Design review of an antibody Fv against a DUF2480 family protein

The target was a bacterial protein of the DUF2480 family, or possibly one domain of it. Its site combined an N-terminal strand, neighbouring helices and strands, and a largely basic loop near the C-terminus.

Target sequence: MKTIFLDDFLINGILKEKAFNEKVNKLNWDEFIDKRVLIKGCTNVPVPTWAYLIITARLSQKAKRIYFGEIKRPIEIYNREKSND

Starting design: VH: QVQLVESGGGVVHPGRSLRLSCAASGFTFSNAHMHWVRQAPGKGLEWVAVILAGDGDKYYGDSVKGRFTISRDNSKNTLYLQMHSLRAEDTAVYYCAKGGDYQPYVEDIDSYYRFDVWGQGTLVTVSS VL: QSVLTQPPSVSEAPRQRVTISCSGSSSDLMDDDLNWYQQLPGKAPKLLIYYNNKRASGVSDRFSGSKSGTSASLAISGLQSEDEADYYCAALDFKLGRLVFGTGTKVTVL

Structure prediction before any mutation:
Amino acid sequence: MKTIFLDDFLINGILKEKAFNEKVNKLNWDEFIDKRVLIKGCTNVPVPTWAYLIITARLSQKAKRIYFGEIKRPIEIYNREKSND
Amino acid sequence: QVQLVESGGGVVHPGRSLRLSCAASGFTFSNAHMHWVRQAPGKGLEWVAVILAGDGDKYYGDSVKGRFTISRDNSKNTLYLQMHSLRAEDTAVYYCAKGGDYQPYVEDIDSYYRFDVWGQGTLVTVSS
Amino acid sequence: QSVLTQPPSVSEAPRQRVTISCSGSSSDLMDDDLNWYQQLPGKAPKLLIYYNNKRASGVSDRFSGSKSGTSASLAISGLQSEDEADYYCAALDFKLGRLVFGTGTKVTVL
């Protein structure tokens, strides 16, 4: 199971769209094939909706299940088997 | 080499408090996810708590939630377990355990909970 | 409640093979990789197997792990007296944010 830390994408406490997309494009997306993936938000700042949408769109092509939140009480937002129903 | 040494165990009465320490050496302490695991006499292993490197998130076992606090001081390479409202069932050997190192952006969650280094343990006895 | 169930004890003659099962109370618990720990009498636990079947550094190839959908197992071949210990499987209960240790298995060499 993999965790993506959105806190690590902050630049001076802000998620900057251009820099975020550049870092996202450099990730090894094949690591997520058939994995459960947690998208962990930022601790001290709200995560913009577009950041979650970009990550989720990329993950849905690879991941088996996608969650957001924290390890404890994660929210399932995508399940490949259910999306085929 | 990589070493963990627990201290602060002892005999205490129910309802009292105790603070355990774990001195770490031989690795970059601030990068490691750190855990407490306990074992009651003649019983199996029970995971107690974790403090993550990076964001410092904390998670607890159900039996200790609300009574125990895990913390760390990276400047002293020391892990702590503050125990309040101690009960007889908290009697155990308490182990400090090193999890995996924090990896930025993407991390394998299994590495959080792979304990490749353990301390020798410190005994906590809660009795009247 | 997430539980990893192991037999309380197993025993076998020297140089034989013994297996220890580990089964989870839910399929979600068994979706993650399992670790195995050895605890010699009076000692701290030691990592034996991780990622279901990978041996930790310095662990003999007499130890092997496997996992199939609903259960996992640890095998000890060429059983020796120094293998007398307690053995624990472990897995993450991701939805509760807690590690689960198995109930433990005592291995006895006859």
């Amino acid at each position: 199971m993999k965790t993506i830390f959105l806190d690590d994408f902050l630049i001076n406490g802000i998620l900057k769209e251009k820099a975020f997309n550049e870092k996202v494009n450099k990730l090894n997306w094949d690591e997520f094939i058939d994995k459960r993936v947690l998208i962990k938000g930022c601790t001290n700042v709200p995560v913009p909706t577009w950041a979650y949408l970009i990550i989720t769109a990329r993950l849905s092509q690879k991941a088996k299940r996608i969650y957001f939140g924290e390890i404890k009480r994660p929210i399932e937002i995508y399940n490949r088997e259910k999306s085929n129903d | 080499q990589v070493q963990l040494v627990e201290s602060g165990g002892g005999v205490v009465h129910p309802g009292r408090s105790l603070r355990l320490s774990c001195a770490a050496s031989g690795f970059t302490f601030s990068n490691a996810h750190m855990h407490w695991v306990r074992q009651a006499p003649g019983k199996g292993l029970e995971w107690v708590a974790v403090i993550l490197a990076g964001d410092g998130d904390k998670y607890y076992g159900d039996s200790v939630k609300g009574r125990f606090t895990i913390s760390r001081d990276n400047s002293k390479n020391t892990l702590y377990l503050q125990m309040h409202s101690l009960r007889a069932e908290d009697t155990a050997v308490y182990y400090c355990a090193k999890g995996g190192d924090y990896q930025p952006y993407v991390e394998d969650i299994d590495s959080y909970y792979r304990f490749d280094v353990w301390g020798q343990g410190t005994l906590v006895t809660v009795s009247s | 409640q997430s539980v990893l169930t192991q037999p309380p004890s197993v025993s076998e003659a020297p140089r034989q093979r013994v297996t220890i099962s580990c089964s989870g109370s839910s399929s979600d618990l068994m979706d993650d990789d399992l670790n195995w720990y050895q605890q010699l009498p009076g000692k701290a636990p030691k990592l034996l197997i991780y990622y279901n079947n990978k041996r930790a550094s310095g662990v003999s190839d007499r130890f092997s792990g496997s996992k199939s959908g609903t259960s996992a197992s640890l095998a000890i071949s060429g059983l020796q007296s120094e293998d007398e210990a307690d053995y624990y499987c472990a897995a993450l209960d991701f939805k509760l944010g807690r590690l689960v240790f198995g109930t433990g298995t005592k291995v006895t060499v006859l």

Binder residues carry a VH or VL prefix, and unprefixed residues belong to the target. Numbering is sequential along each chain. All structures and changes in binding were computed, and none was checked by experiment.

At the start, CDR-H3 formed backbone hydrogen bonds with M1, T3 and F5. CDR-H2 met K40, I71 and K72, acidic CDR-L1 residues paired with R36 and R65, and CDR-L3 lay against Y67 and P74. Each mutant was built on the best design so far, called the template.

1. The VH L52→F / VL D31→E / VL G97→A mutant was predicted to bind about as well as the template. The larger side chains reached the target: VH F52 rested on I71, VL E31 formed a salt bridge with R36, and VL A97 met K72. However, VH Y59 and VH Y112 left I71 and VH Y102 left F5, perhaps cancelling the gains. Nothing was carried forward.

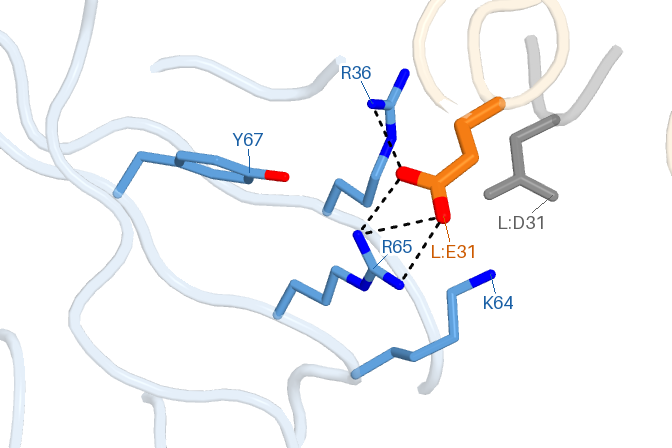
VL D31→E is shown with the old side chain in gray, the new one in orange, and target R36, K64, R65 and Y67 in blue. Dashes in these pictures mark polar contacts in a single prediction; the text counts only contacts that most of the models share.

2. According to the prediction, VH L52→G / VH D57→T / VH Y105→N / VH Y113→E made the binder far worse at holding the target. The mutant could not be placed reliably, so its contacts were unknown. In the template, VH Y105 lay against D8, F9 and K23, and VH D57 paired with K40. Removing that ring and that charge plausibly contributed.

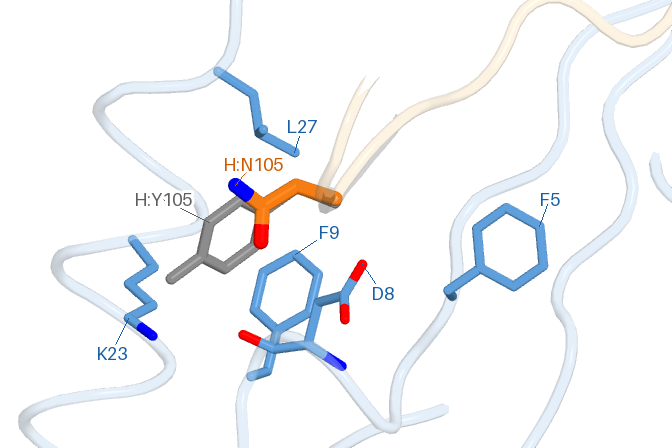
VH Y105→N is shown with target F5, D8, F9, K23 and L27.

3. With VH H33→S / VH E107→N / VH I109→L, the mutant was expected to roughly match the template. VH N107 preserved the backbone bond to T3 and the contact with F5, while VH L109 met M1 and I71 as isoleucine had. Backbone pairing can survive such modest side-chain changes. Neither residue at VH 33 engaged the target, and the template stayed.

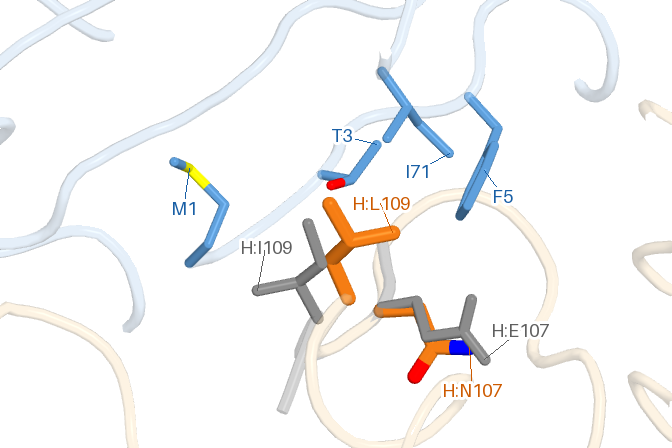
VH I109→L and VH E107→N are shown with target M1, T3, F5 and I71.

4. Against the template, VH Y59→D / VL D31→E / VL F94→L gave weaker predicted binding. VH D59 gained a salt bridge to K72, and VL E31 paired with R36 and R65. But VL L94 lost the ring's packing against M1, L38, Y67, I71 and P74, and VH D57 parted from K40. The new charge pairs apparently could not make up for these losses.

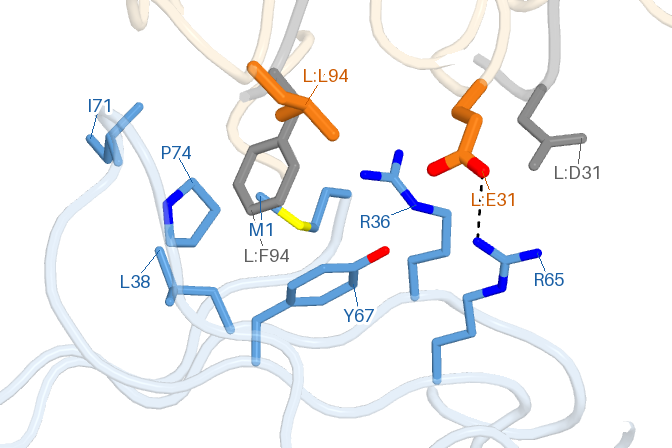
VL F94→L and VL D31→E are shown with target M1, R36, L38, R65, Y67, I71 and P74.

5. In the model, VH Y59→K / VL D32→Q / VL G97→M left the binder far worse at holding the target. No dependable complex emerged. Judging from the template, lysine may have repelled K72, and glutamine removed the charge that had paired with R36. Both changes seemed ill suited to a basic surface.

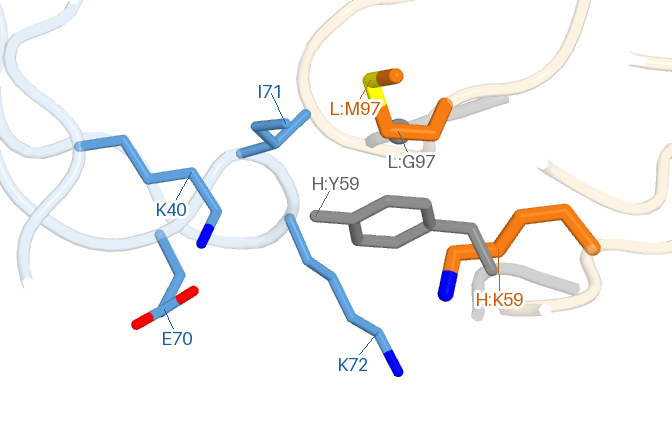
VH Y59→K and VL G97→M are shown with target K40, E70, I71 and K72.

6. With VH E107→N / VL D31→E / VL D93→E / VL G97→A, the mutant was predicted to outperform the template. The longer VL E31 formed salt bridges with R36 and R65, and the methyl of VL A97 met K72. VH N107 kept the contacts with T3 and F5, and VL E93 made no lasting contact. No single substitution could be credited, and all four entered the new template.

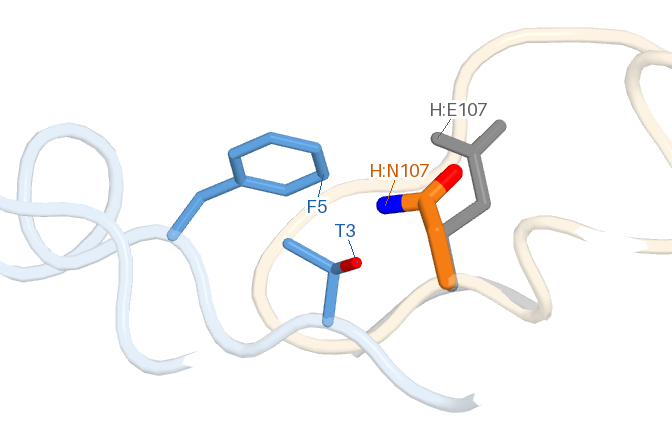
VH E107→N is shown with target T3 and F5.

7. The VH Y59→R / VH Y102→L / VH Y112→T mutant was computed to bind far more weakly than the template. VH R59 put a positive charge beside K72, where tyrosine had packed. VH L102 lost both the contact with F5 and the hydrogen bond to D8. These changes probably mattered more than replacing VH Y112, which had only grazed F5 and I71.

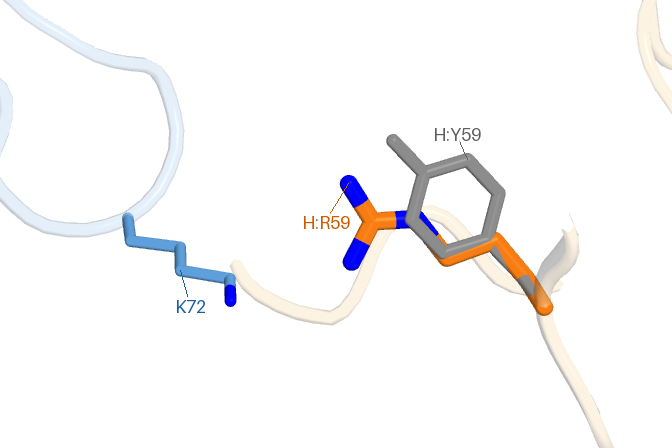
VH Y59→R is shown with target K72, with the old binder laid onto the new pose.

8. According to the prediction, VL D32→M / VL F94→Y / VL L96→Q loosened the binder's hold. VL Y94 added hydrogen bonds to R36 and Y67, and VL Q96 bonded to R73, but neutral VL M32 gave up the salt bridge with R36. That loss may have outweighed the new bonds.

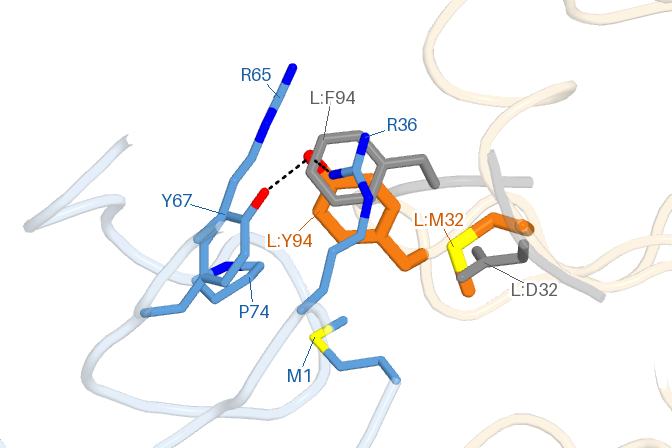
VL F94→Y and VL D32→M are shown with target M1, R36, R65, Y67 and P74.

9. With VH Y112→T / VL E31→D, the mutant was expected to bind about as well as the template. The shorter VL D31 kept R36 but lost R65, and VH T112 gave up only glancing contacts. Neither that ring nor the bridge to R65 appeared essential. The template was unchanged.

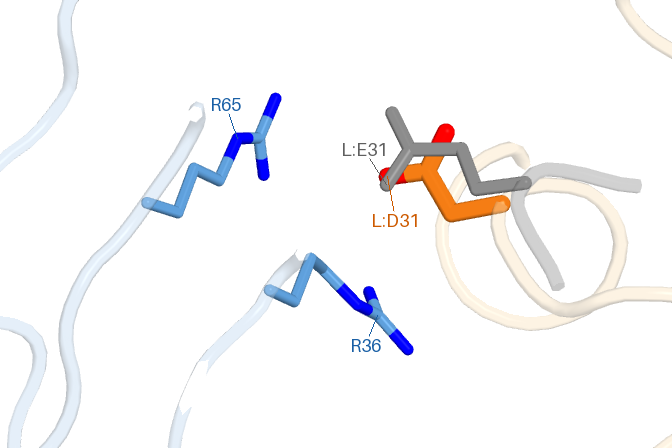
VL E31→D is shown with target R36 and R65.

10. Compared with the template, VH Y102→H / VH N107→Y / VH D110→R / VL K95→S gave far weaker predicted binding. VH H102 and VH Y107 retained their predecessors' contacts. VH R110 lost the aspartate's hydrogen bond to the M1 backbone, and VL S95 no longer rested on P74. Arginine may have been unwelcome near the target's amino terminus, but the contacts did not fully explain so large a drop.

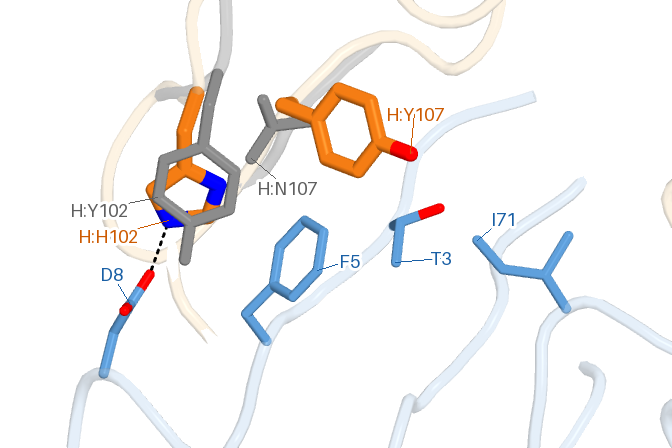
VH N107→Y and VH Y102→H are shown with target T3, F5, D8 and I71.

11. By the prediction, VH H33→S / VH R114→T made the binder better at holding the target. Neither position engaged the target before or after, and VH I109 lost its packing against M1, so the contacts offered no explanation. An indirect effect on the shape of CDR-H3 was possible. Both substitutions joined the template.

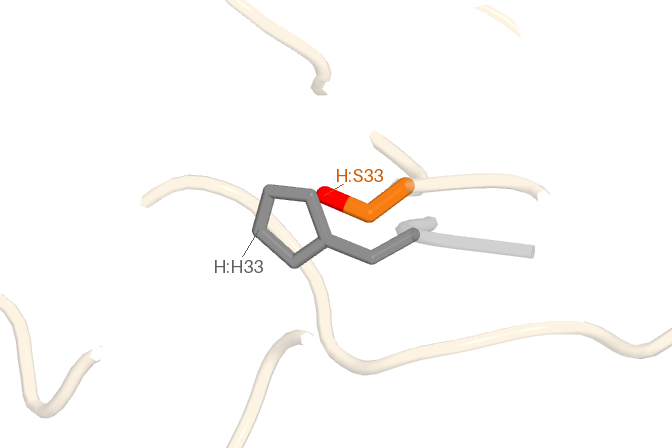
VH H33→S is shown, with no target residue close enough to draw.

12. With VH I109→V / VH Y112→R / VL D32→Y / VL K95→R in the mutant, the template remained the better predicted binder. The shorter VH V109 touched M1 in place of T3 and I71, and VH R112 only brushed F5. VL Y32 traded the R36 salt bridge for contact with M1. Although VL R95 gained P74, the lost packing and charge pair probably counted for more.

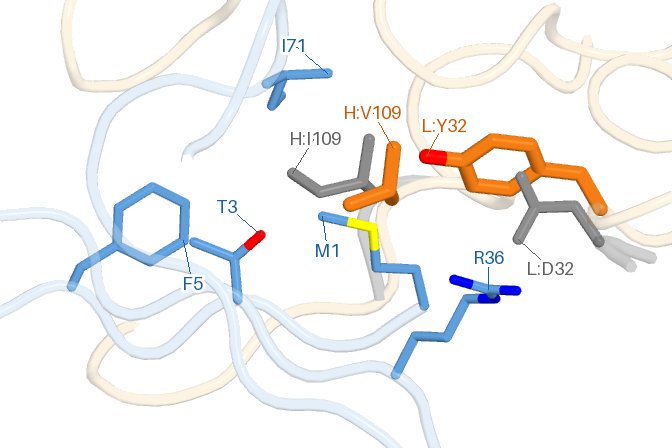
VH I109→V and VL D32→Y are shown with target M1, T3, F5, R36 and I71.

13. The VH N107→K / VL F94→L / VL K95→R / VL L96→I mutant was modelled as binding far more weakly than the template. The backbone bonds to T3 and R73 survived, and VL I96 stayed peripheral. VL L94 kept M1 but lost R36, Y67 and P74, suggesting, as in mutant 4, that leucine could not cover the ring's surface. VH Y102 also left F5.

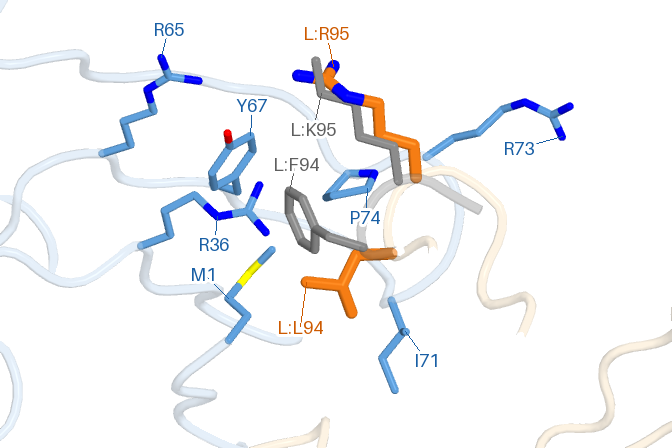
VL F94→L and VL K95→R are shown with target M1, R36, R65, Y67, I71, R73 and P74.

14. According to the prediction, VH Y105→G / VH D108→Y / VL F94→L made the binder far worse at holding the target. Its placement was too uncertain to assign contacts. It lacked the rings that had met F9 and K23 on one side and Y67 and P74 on the other, a likely cause. The aspartate that had bonded to the M1 backbone was also gone.

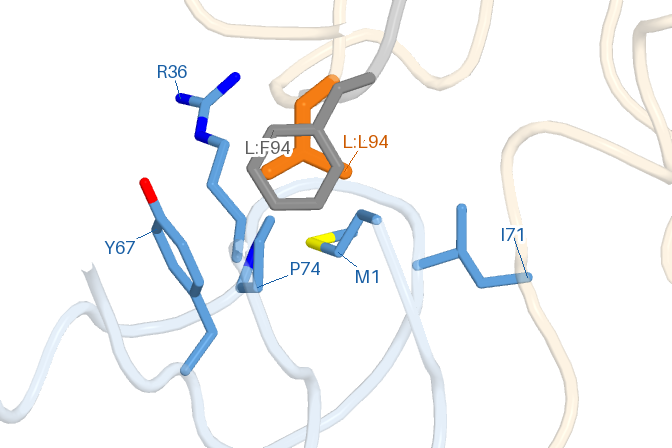
VL F94→L is shown with target M1, R36, Y67, I71 and P74.

15. With VH Y102→H / VH Y105→F / VH V106→F / VL E31→D in the mutant, the template was predicted to be by far the better binder. VH H102 still met F5 and D8, VH F105 added L27, and VH F106 reached I4, L27 and W29 as well as F32. Meanwhile, VL D31 lost the R36 salt bridge. The bulk at VH 106 may have strained the fit, but the contacts did not clearly account for the size of the loss.

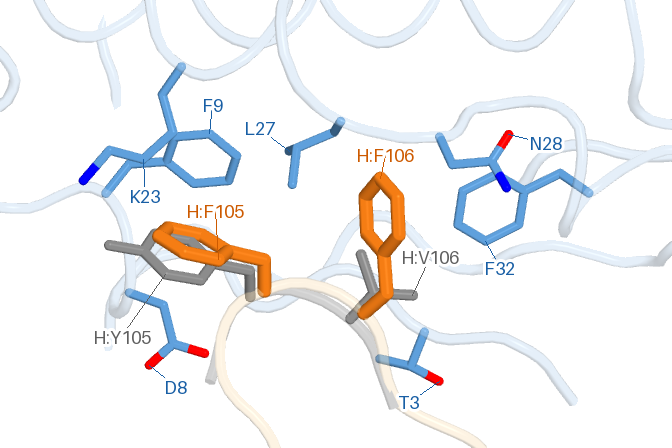
VH Y105→F and VH V106→F are shown with target T3, D8, F9, K23, L27, N28 and F32.

16. Against the template, VH L52→F / VH Y112→L / VL K95→G gave tighter predicted binding. VH F52 lay against F5 and I71, while VH L112 drew back from F5. VL G95 kept the backbone bond to R73, and VH D57 gained a hydrogen bond to T43. The smaller residue at VH 112 may have given the new ring room it lacked in mutant 1. All three substitutions were carried forward.

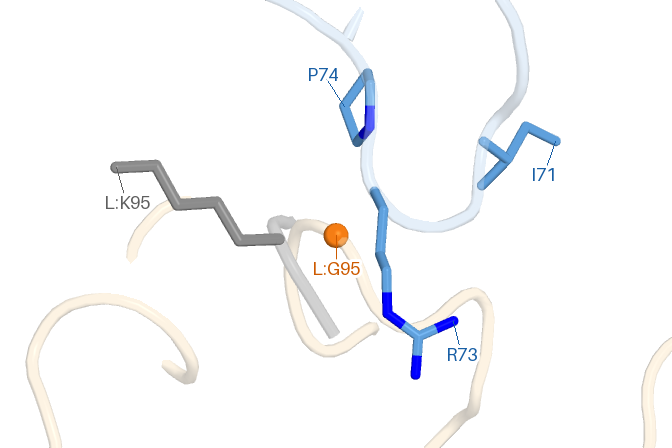
VL K95→G is shown with target I71, R73 and P74.

17. In the model, VH D55→N / VH Y105→N / VH V106→Q / VL G95→W greatly weakened the binder's hold. No trustworthy arrangement was found. The substitutions removed a charge that had paired with K40 and the ring beside F9, made the residue facing F32 polar, and added bulk near R73. Any of these could have contributed.

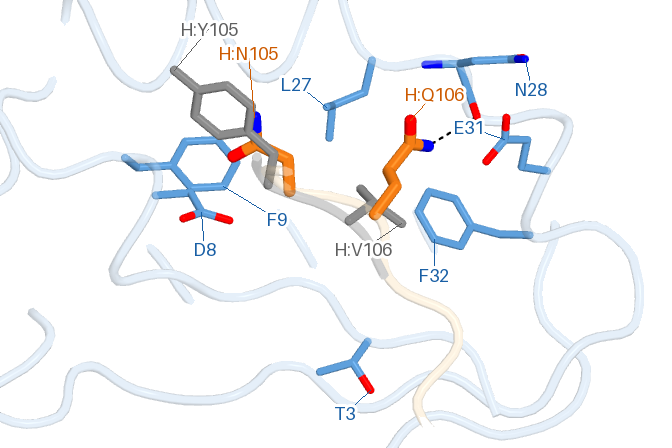
VH Y105→N and VH V106→Q are shown with target T3, D8, F9, L27, N28, E31 and F32.

18. With VH F52→N / VH N107→S / VL E31→D / VL L96→Q, the mutant was expected to fall short of the template. Polar VH N52 lost F5 and only skimmed I71, and VL D31 touched R36 without a salt bridge. These seemed the likelier causes, since VH S107 kept T3 and F5 and VL Q96 remained marginal.

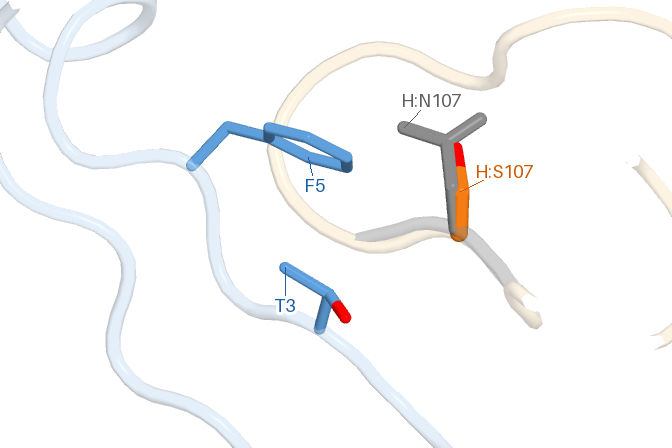
VH N107→S is shown with target T3 and F5.

Mutant 16 was the best design overall, with far better predicted binding than the start. It carried VH H33→S / VH L52→F / VH E107→N / VH Y112→L / VH R114→T and VL D31→E / VL D93→E / VL K95→G / VL G97→A.

Final design: VH: QVQLVESGGGVVHPGRSLRLSCAASGFTFSNASMHWVRQAPGKGLEWVAVIFAGDGDKYYGDSVKGRFTISRDNSKNTLYLQMHSLRAEDTAVYYCAKGGDYQPYVNDIDSLYTFDVWGQGTLVTVSS VL: QSVLTQPPSVSEAPRQRVTISCSGSSSDLMEDDLNWYQQLPGKAPKLLIYYNNKRASGVSDRFSGSKSGTSASLAISGLQSEDEADYYCAALEFGLARLVFGTGTKVTVL

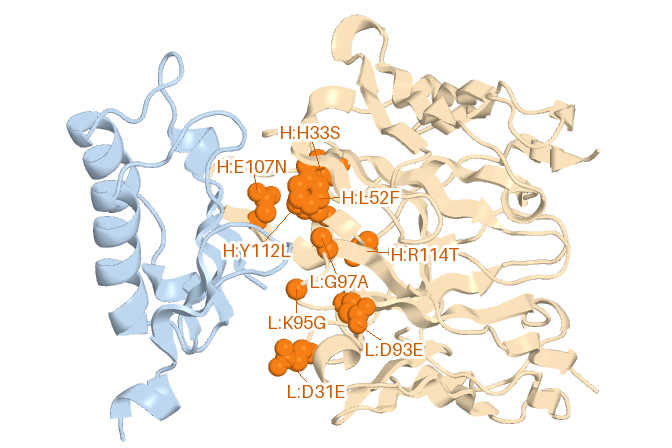
The whole final complex is shown with the target in pale blue, the binder in pale orange, and side chains that differ from the start as orange spheres.

Because substitutions always came in groups, the preferences at each position were inferred. The predictions favored a CDR-H3 backbone paired with M1, T3 and F5, with tyrosines at VH 102 and VH 105, a compact valine at VH 106, and isoleucine or leucine at VH 109. They also favored aromatic packing by VH F52 on F5 and I71, VH Y59 on I71 and K72, and VL F94 on M1, R36, Y67 and P74. Acids suited the basic patches, with VH D55 and VH D57 facing K40, and VL E31 and VL D32 facing R36. Small residues at VL 95 and VL 97 accompanied gains, as did VH N107 and, without touching the target, VH S33 with VH T114.

The predictions disfavored mutants with a positive charge at VH 59 or VH 110, a neutral residue at VL 32, leucine at VL 94, or any of the replacements tried for VH Y102, VH Y105 and VH V106. Overall, they favored keeping the aromatic contacts and the charge pairs together over trading either for extra contacts elsewhere.